Student: A tyrosine on one of the target's loops is surrounded by binder side chains. The target is an antitoxin SocA-like Panacea domain-containing protein from Spirochaetota, and the binder is a 71-residue minibinder.

Target sequence: MYSALTIANKIIELSQNEGRVITHLKLQKILYFSQGWYLALTGNPLFSDEIVAFKYGPVIKSIYEIFRIFGSKNITKIAESTEQVENKDNEFINKIWNLYKNHDAISLSNISHIKNGPWDVTNINDIITTDIIQNYFTGKLNAN

Starting binder: MSYRPLTEEEKERALELLWEQGVGPETKEKAREVVRAVKRARNYEELVRELSRILGLDEEKIREVLRELEQ

The predicted pose of the binder on its target:
Amino acid sequence: MYSALTIANKIIELSQNEGRVITHLKLQKILYFSQGWYLALTGNPLFSDEIVAFKYGPVIKSIYEIFRIFGSKNITKIAESTEQVENKDNEFINKIWNLYKNHDAISLSNISHIKNGPWDVTNINDIITTDIIQNYFTGKLNAN
Amino acid sequence: MSYRPLTEEEKERALELLWEQGVGPETKEKAREVVRAVKRARNYEELVRELSRILGLDEEKIREVLRELEQ
Repeated sequence: MYSALTIANKIIELSQNEGRVITHLKLQKILYFSQGWYLALTGNPLFSDEIVAFKYGPVIKSIYEIFRIFGSKNITKIAESTEQVENKDNEFINKIWNLYKNHDAISLSNISHIKNGPWDVTNINDIITTDIIQNYFTGKLNAN
Repeated sequence: MSYRPLTEEEKERALELLWEQGVGPETKEKAREVVRAVKRARNYEELVRELSRILGLDEEKIREVLRELEQ
């Protein structure tokens, strides 16, 4: 289980390798979906950081606080990460990036607002529990 | 006067500005309305009008939040 910053830096690196600029909003959504799918596929969280039900959708609070300091327009590497990511998890992150890279952040936000989904059932400013997230994404996986 | 189209980047930036400045709805239903309005807006003037209606704020306040996007 990694920090969300380690995973965020991997996603930013993938965007840079393709010459893409990633916004803070899009990064937040890809992190949320990464956690959800990893929970569904493995039963364990990808990262330890809290996801909170913000007014406009799920937000990884630790990443939000970091970007408040640095501003959203300049999201190239936040800080060098020395945490090593295992090969299987790098493969997972790459698959998540490829799945979402062409979706706009507003469409991803809209998806995260689904009725009875994790954000919808969590009071604003409360932590969206890993159990709620896992149950939702496991259901999505089985319906495919 | 013209109704210049919004780019997808401008739409994303609009939502980020609302988010960063804490300009938000009291309910999840209004939050859904805001996101849908941002996605559907054809131009800046339509966006300001719809956000004013949904959030119950004067258009001038919405323009202040979104000033970066004005031309």

Tutor: That is the target's Tyr56. All structures and binding outcomes here are predictions from modelled interfaces, not measurements. Mutations are always in the binder, and the partners they touch belong to the target. Each candidate is compared with the parent sequence, the best so far.

Student: Rate E29M with R36V: helps, hurts, or neutral? In helix 2, Glu29 has no steady partner and Arg36 grazes Asn110.

Tutor: It hurts predicted binding. Neither replacement finds a steady partner, and binder Lys39 loses its salt bridge to Asp104, so the effect may be indirect.

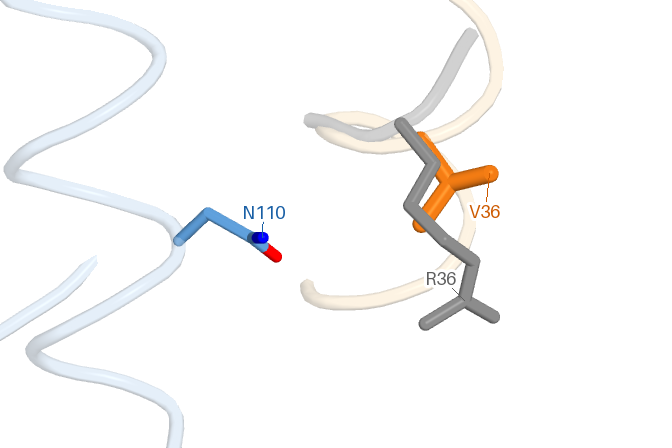
R36V near target Asn110, with the old side chain gray, the new one orange and the target blue. In every panel, a dashed line is a polar contact in that particular model; only those that persist from model to model count as bonds in the text.

Student: What happens with L17F, L18I, V23R and K28P? Leu17 has no steady contact, Leu18 and the Val23 backbone meet Tyr56, and Lys28 hydrogen-bonds to the backbones of Trp119, Asp120 and Thr122.

Tutor: Predicted binding gets much weaker, with no reliable pose. Proline cannot make those bonds and may distort helix 2, but any of the four could contribute.

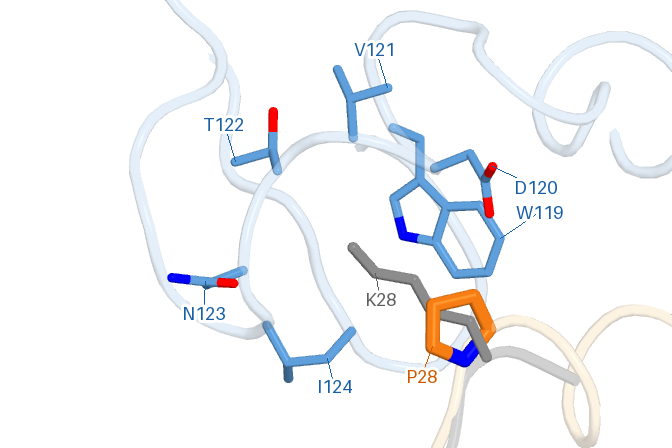
K28P beside target residues Trp119 through Ile124.

Student: True or false: E16R, L18E, A31P and L55I together strengthen binding. Glu16 bonds to the Leu25 backbone, Leu18 rests on Tyr56, Ala31 on Trp119, and Leu55 brushes Tyr56.

Tutor: False; predicted binding is far weaker, and the placement is again uncertain. A reversed charge, a charge replacing a hydrophobic contact and a helical proline are all suspects.

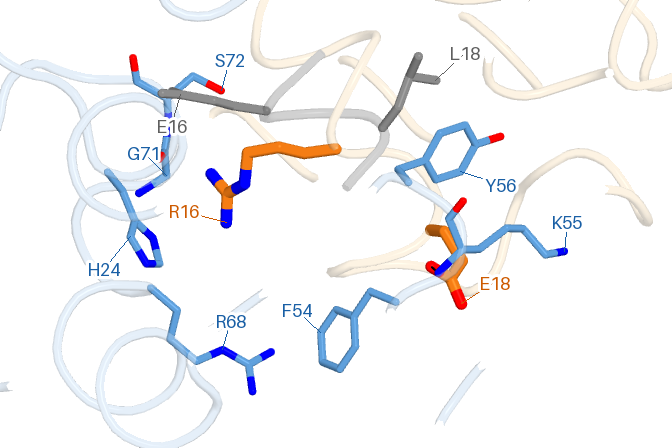
E16R and L18E near target His24, Tyr56 and Arg68.

Student: Claim: E68P binds better than the parent sequence. Glu68, in helix 4, forms a salt bridge with Lys73. Agree or disagree?

Tutor: Disagree; it is predicted to be about equal. Proline has no steady partner, so that bridge seems dispensable.

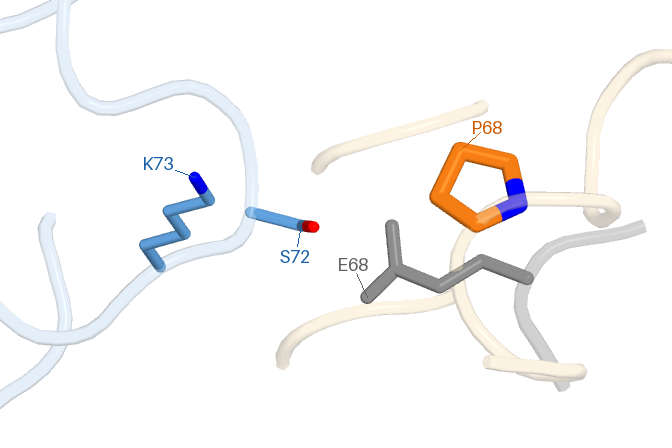
E68P near target Ser72 and Lys73.

Student: Assess whether W19F damages binding. Trp19, in helix 1, nestles against Leu25, Gln28, Phe54, Val59 and Tyr64.

Tutor: It doesn't; predicted binding improves, so we keep it. Phenylalanine retains those partners and adds His24. The smaller ring probably fits this largely hydrophobic pocket better.

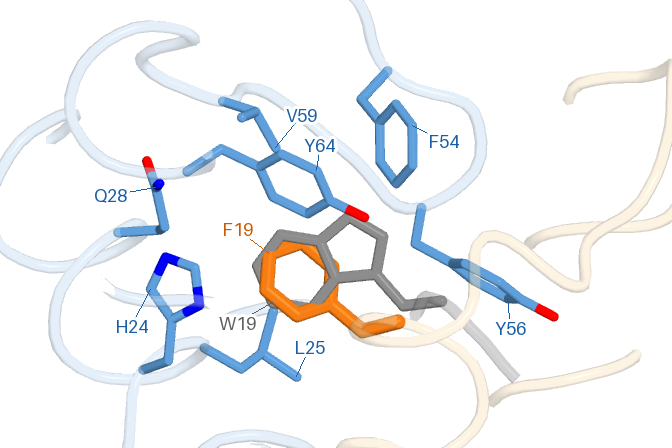
W19F among target His24, Leu25, Gln28, Phe54, Val59 and Tyr64.

Student: How would you characterise the impact of K11M on the bound state? Lys11, in helix 1, only skims Ile106.

Tutor: The modelled bound state is destabilised. Methionine settles against Ile106, but binder Phe19 loses His24 and Leu25. The new contact may come at the pocket's expense.

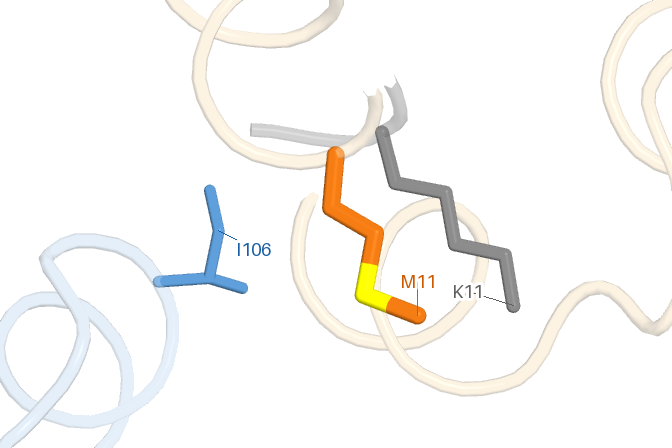
K11M beside target Ile106.

Student: Rate G22V with E68R. The backbone of loop residue Gly22 bonds to Lys55, and Glu68 now bonds to Ser72.

Tutor: The pair hurts in the model. Valine keeps the Lys55 bond, arginine has no steady partner, and binder Leu15 and Val23 lose Tyr56. The loop may need glycine's flexibility, though neither mutation is isolated.

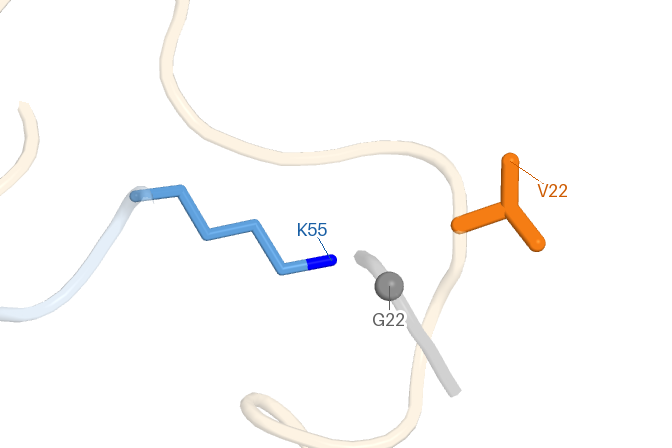
G22V near target Lys55, with the old binder laid onto the new pose.

Student: What if we go with E20T and L55I? Glu20 touches His24 and Gly71 and bonds to Tyr64 through its backbone; Leu55, in helix 3, brushes Tyr56.

Tutor: Predicted binding improves, and both carry forward. Thr20 gives up His24 but adds packing and a backbone bond with Arg68, while Ile55 remains marginal. A shorter side chain may let helix 1 sit closer.

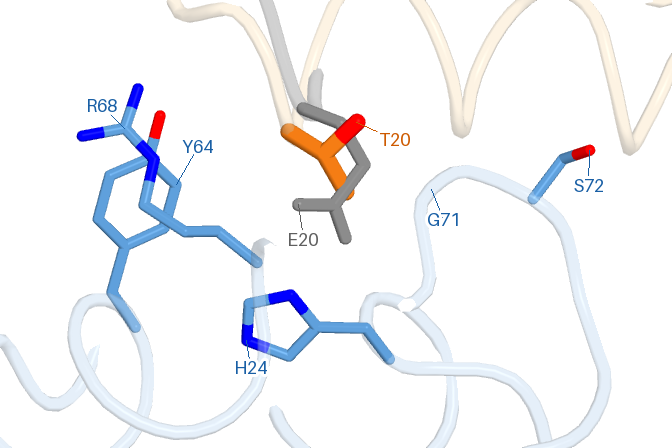
E20T among target His24, Tyr64, Arg68 and Gly71.

Student: True or false: K11Y with I55E strengthens binding. The old residues lightly touch Ile106 and Tyr56, respectively.

Tutor: False; predicted binding drops sharply. Tyrosine lies against Ile106, glutamate has no steady partner, and the pose shifts, parting binder Leu15 from Tyr56. Bulk at 11 or a charge disturbing the binder's core could be responsible.

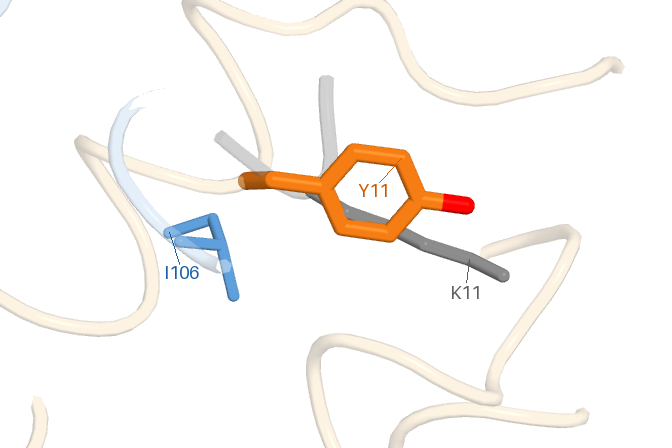
K11Y beside target Ile106.

Student: Claim: E12R with L17F beats the parent sequence. Glu12 touches Asp104 and bonds to the Ala105 backbone; Leu17 now leans on Ser72.

Tutor: Disagree; it is predicted to bind far worse. Phe17 keeps Ser72, but Arg12 turns toward Thr23 and Ser72. Abandoning the Ala105 backbone is a plausible cost.

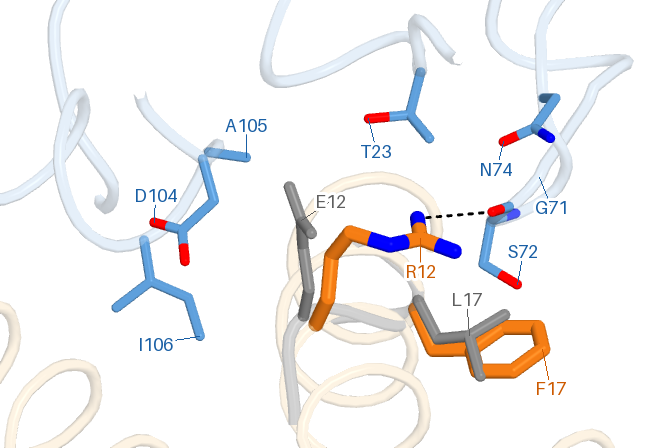
E12R and L17F near target Thr23, Ser72, Asp104 and Ala105.

Student: Assess whether V35I with V38I damages binding. Both helix 2 valines graze Ile106, and Val35 also grazes Tyr56, Asn110 and His113.

Tutor: It doesn't; predicted binding improves, and both join the parent sequence. The isoleucines still touch only lightly, so the contacts don't explain the gain.

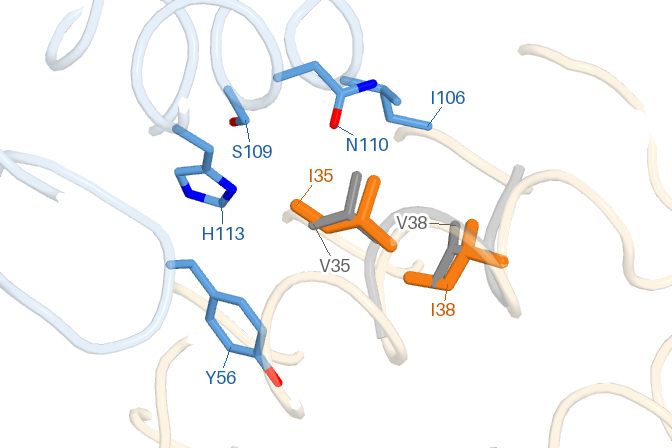
V35I and V38I facing target Ile106, Ser109, Asn110 and His113.

Student: How do L15V and F19I affect the bound state? Leu15 spans Leu25, Tyr56 and Ile106, and Phe19 fills its pocket.

Tutor: It is predicted to be destabilised. Val15 loses Tyr56, and Ile19 reaches only Tyr56 and Tyr64. These smaller, branched side chains probably leave gaps.

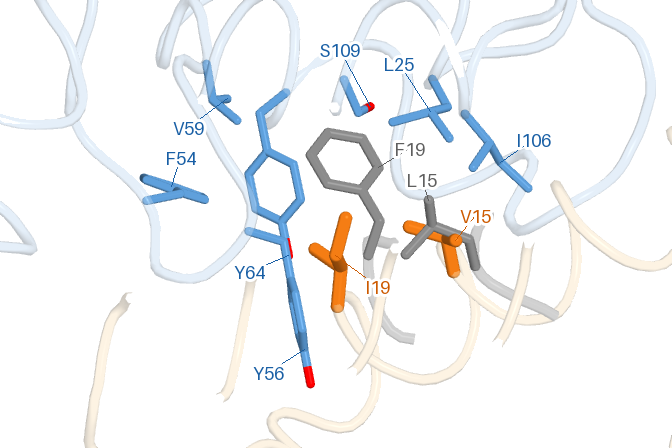
F19I and L15V among target Leu25, Phe54, Tyr56, Tyr64 and Ile106.

Student: Rate F19I with R32K. Phe19 sits in the pocket, while Arg32 bonds to the His113 backbone and pairs with Asp120.

Tutor: It hurts predicted binding badly. Lysine keeps the salt bridge but loses the backbone bond, and Ile19 holds only Tyr56. Both F19I candidates lose most pocket contacts, suggesting a need for an aromatic ring.

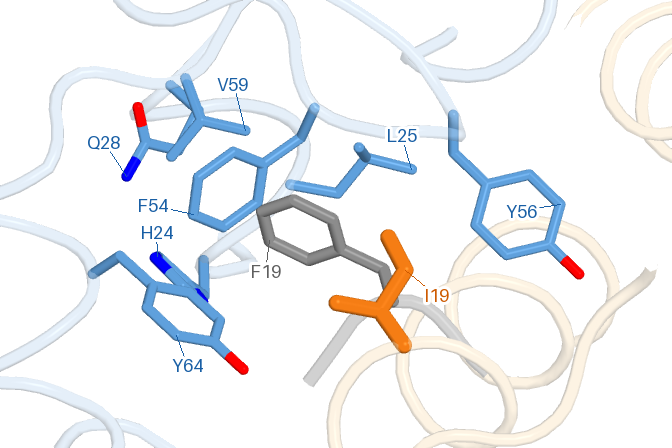
F19I near target Leu25, Phe54, Tyr56, Val59 and Tyr64.

Student: What happens with E12N, A31G, K39E and E70L? Glu12 bonds to the Ala105 backbone beside the like-charged Asp104. Ala31 now touches Tyr56, Lys39 touches Ile106, and Glu70 has no steady partner.

Tutor: Predicted binding improves, and all four stay. Asn12 hydrogen-bonds to Asp104 and the backbones of Ala105 and Ile106, while Glu39 adds a bond to Asn110. Gly31 and Leu70 make little or no contact. Replacing repulsion with hydrogen bonds likely helps, but no mutation earns the credit alone.

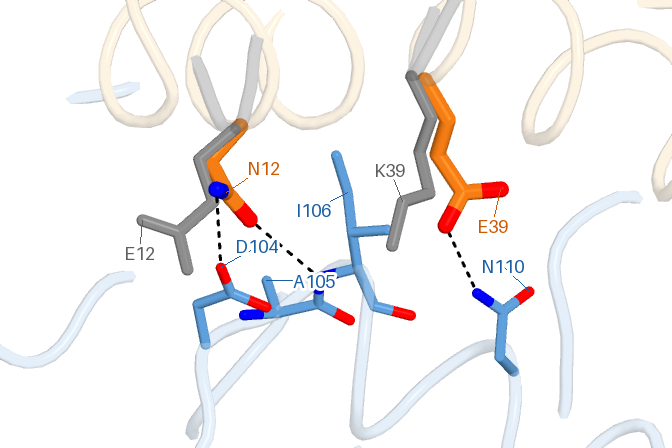
E12N and K39E near target Asp104, Ala105, Ile106 and Asn110.

Student: True or false: N12S with E16K strengthens binding. Asn12 makes those three bonds, and Glu16 bonds to Thr23 and the Leu25 backbone.

Tutor: False; predicted binding is much weaker. Both sets of bonds vanish. Serine is probably too short, and lysine cannot accept hydrogen bonds as glutamate does.

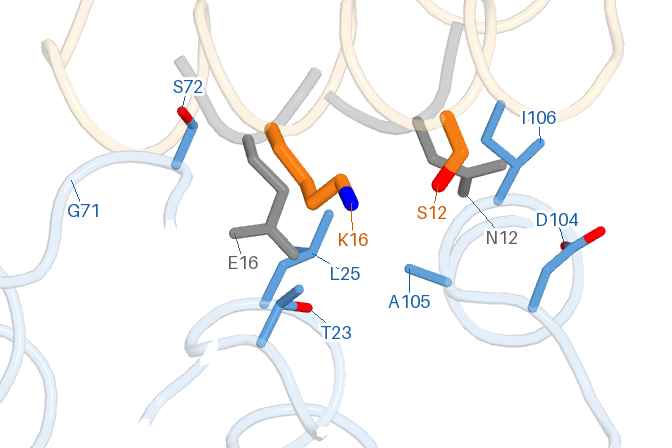
E16K and N12S near target Thr23, Leu25, Asp104 and Ile106.

Student: Claim: I35H with E39Q binds better. Ile35 skims the target helix around Asn110, while Glu39 touches Ile106 and bonds to Asn110.

Tutor: Disagree; it binds worse in the model. Gln39 keeps both contacts, and His35 bonds to Ser109 and presses against Tyr56, Asn110 and His113. Those contacts don't explain the loss, though burying a polar ring may be costly.

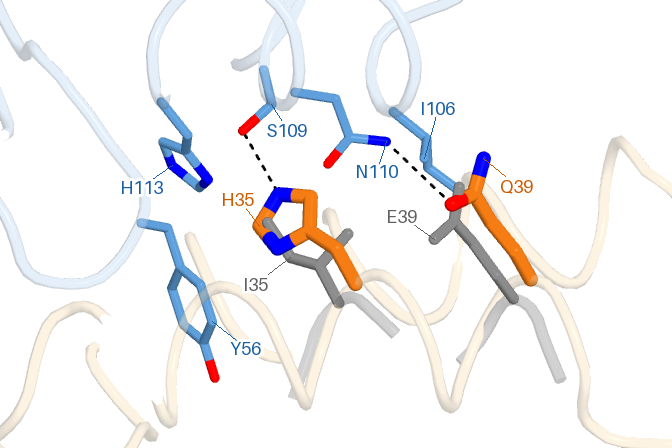
I35H and E39Q facing target Tyr56, Ser109, Asn110 and His113.

Student: Assess whether K28W with E29S damages binding. Lys28 still bonds to the backbones of Trp119, Asp120 and Thr122; Glu29 has no steady partner.

Tutor: It does; predicted binding suffers. Trp28 moves to Lys55 and Tyr56, and Ser29 touches Ile124. That packing probably cannot replace lysine's hydrogen bonds.

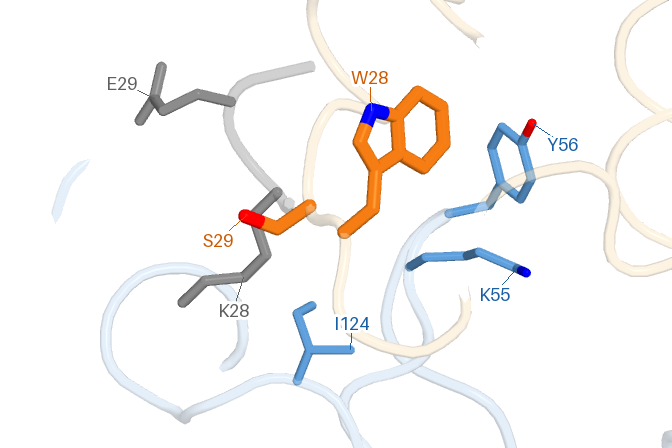
K28W and E29S near target Lys55, Tyr56 and Ile124, with the old binder laid onto the new pose.

Student: Which design comes out best?

Tutor: The one carrying E12N, W19F, E20T, A31G, V35I, V38I, K39E, L55I and E70L. It is predicted to bind far better than the start, with a confidently modelled interface.

Final binder: MSYRPLTEEEKNRALELLFTQGVGPETKEKGREVIRAIERARNYEELVRELSRIIGLDEEKIREVLRELLQ

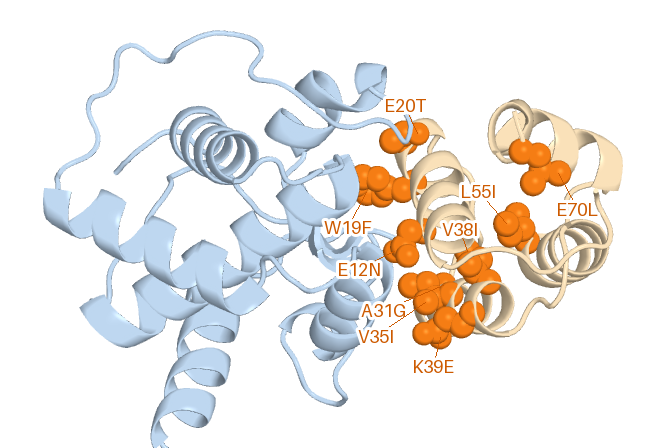
The final complex, with the target pale blue, the binder pale orange and side chains that differ from the start as orange spheres.

Student: What does this target want from a binder?

Tutor: The predictions favor a compact aromatic at binder position 19, in the pocket around the target's Phe54 and Tyr64, and hydrophobic cover for Tyr56 from binder Leu15, Leu18, Pro25 and Val34. They favor polar side chains that reach the target's backbone: a neutral amide at 12, glutamate at 16, lysine at 28 and arginine at 32. Threonine at 20, isoleucines at 35 and 38, and glutamate at 39 also appear suitable, though each arrives with other mutations.

The predictions argue against large hydrophobics at 11, positive charges at 12 or 16, isoleucine at 19, and prolines in helix 2, mostly on evidence from combined mutations. Extra contacts alone do not guarantee better predicted binding.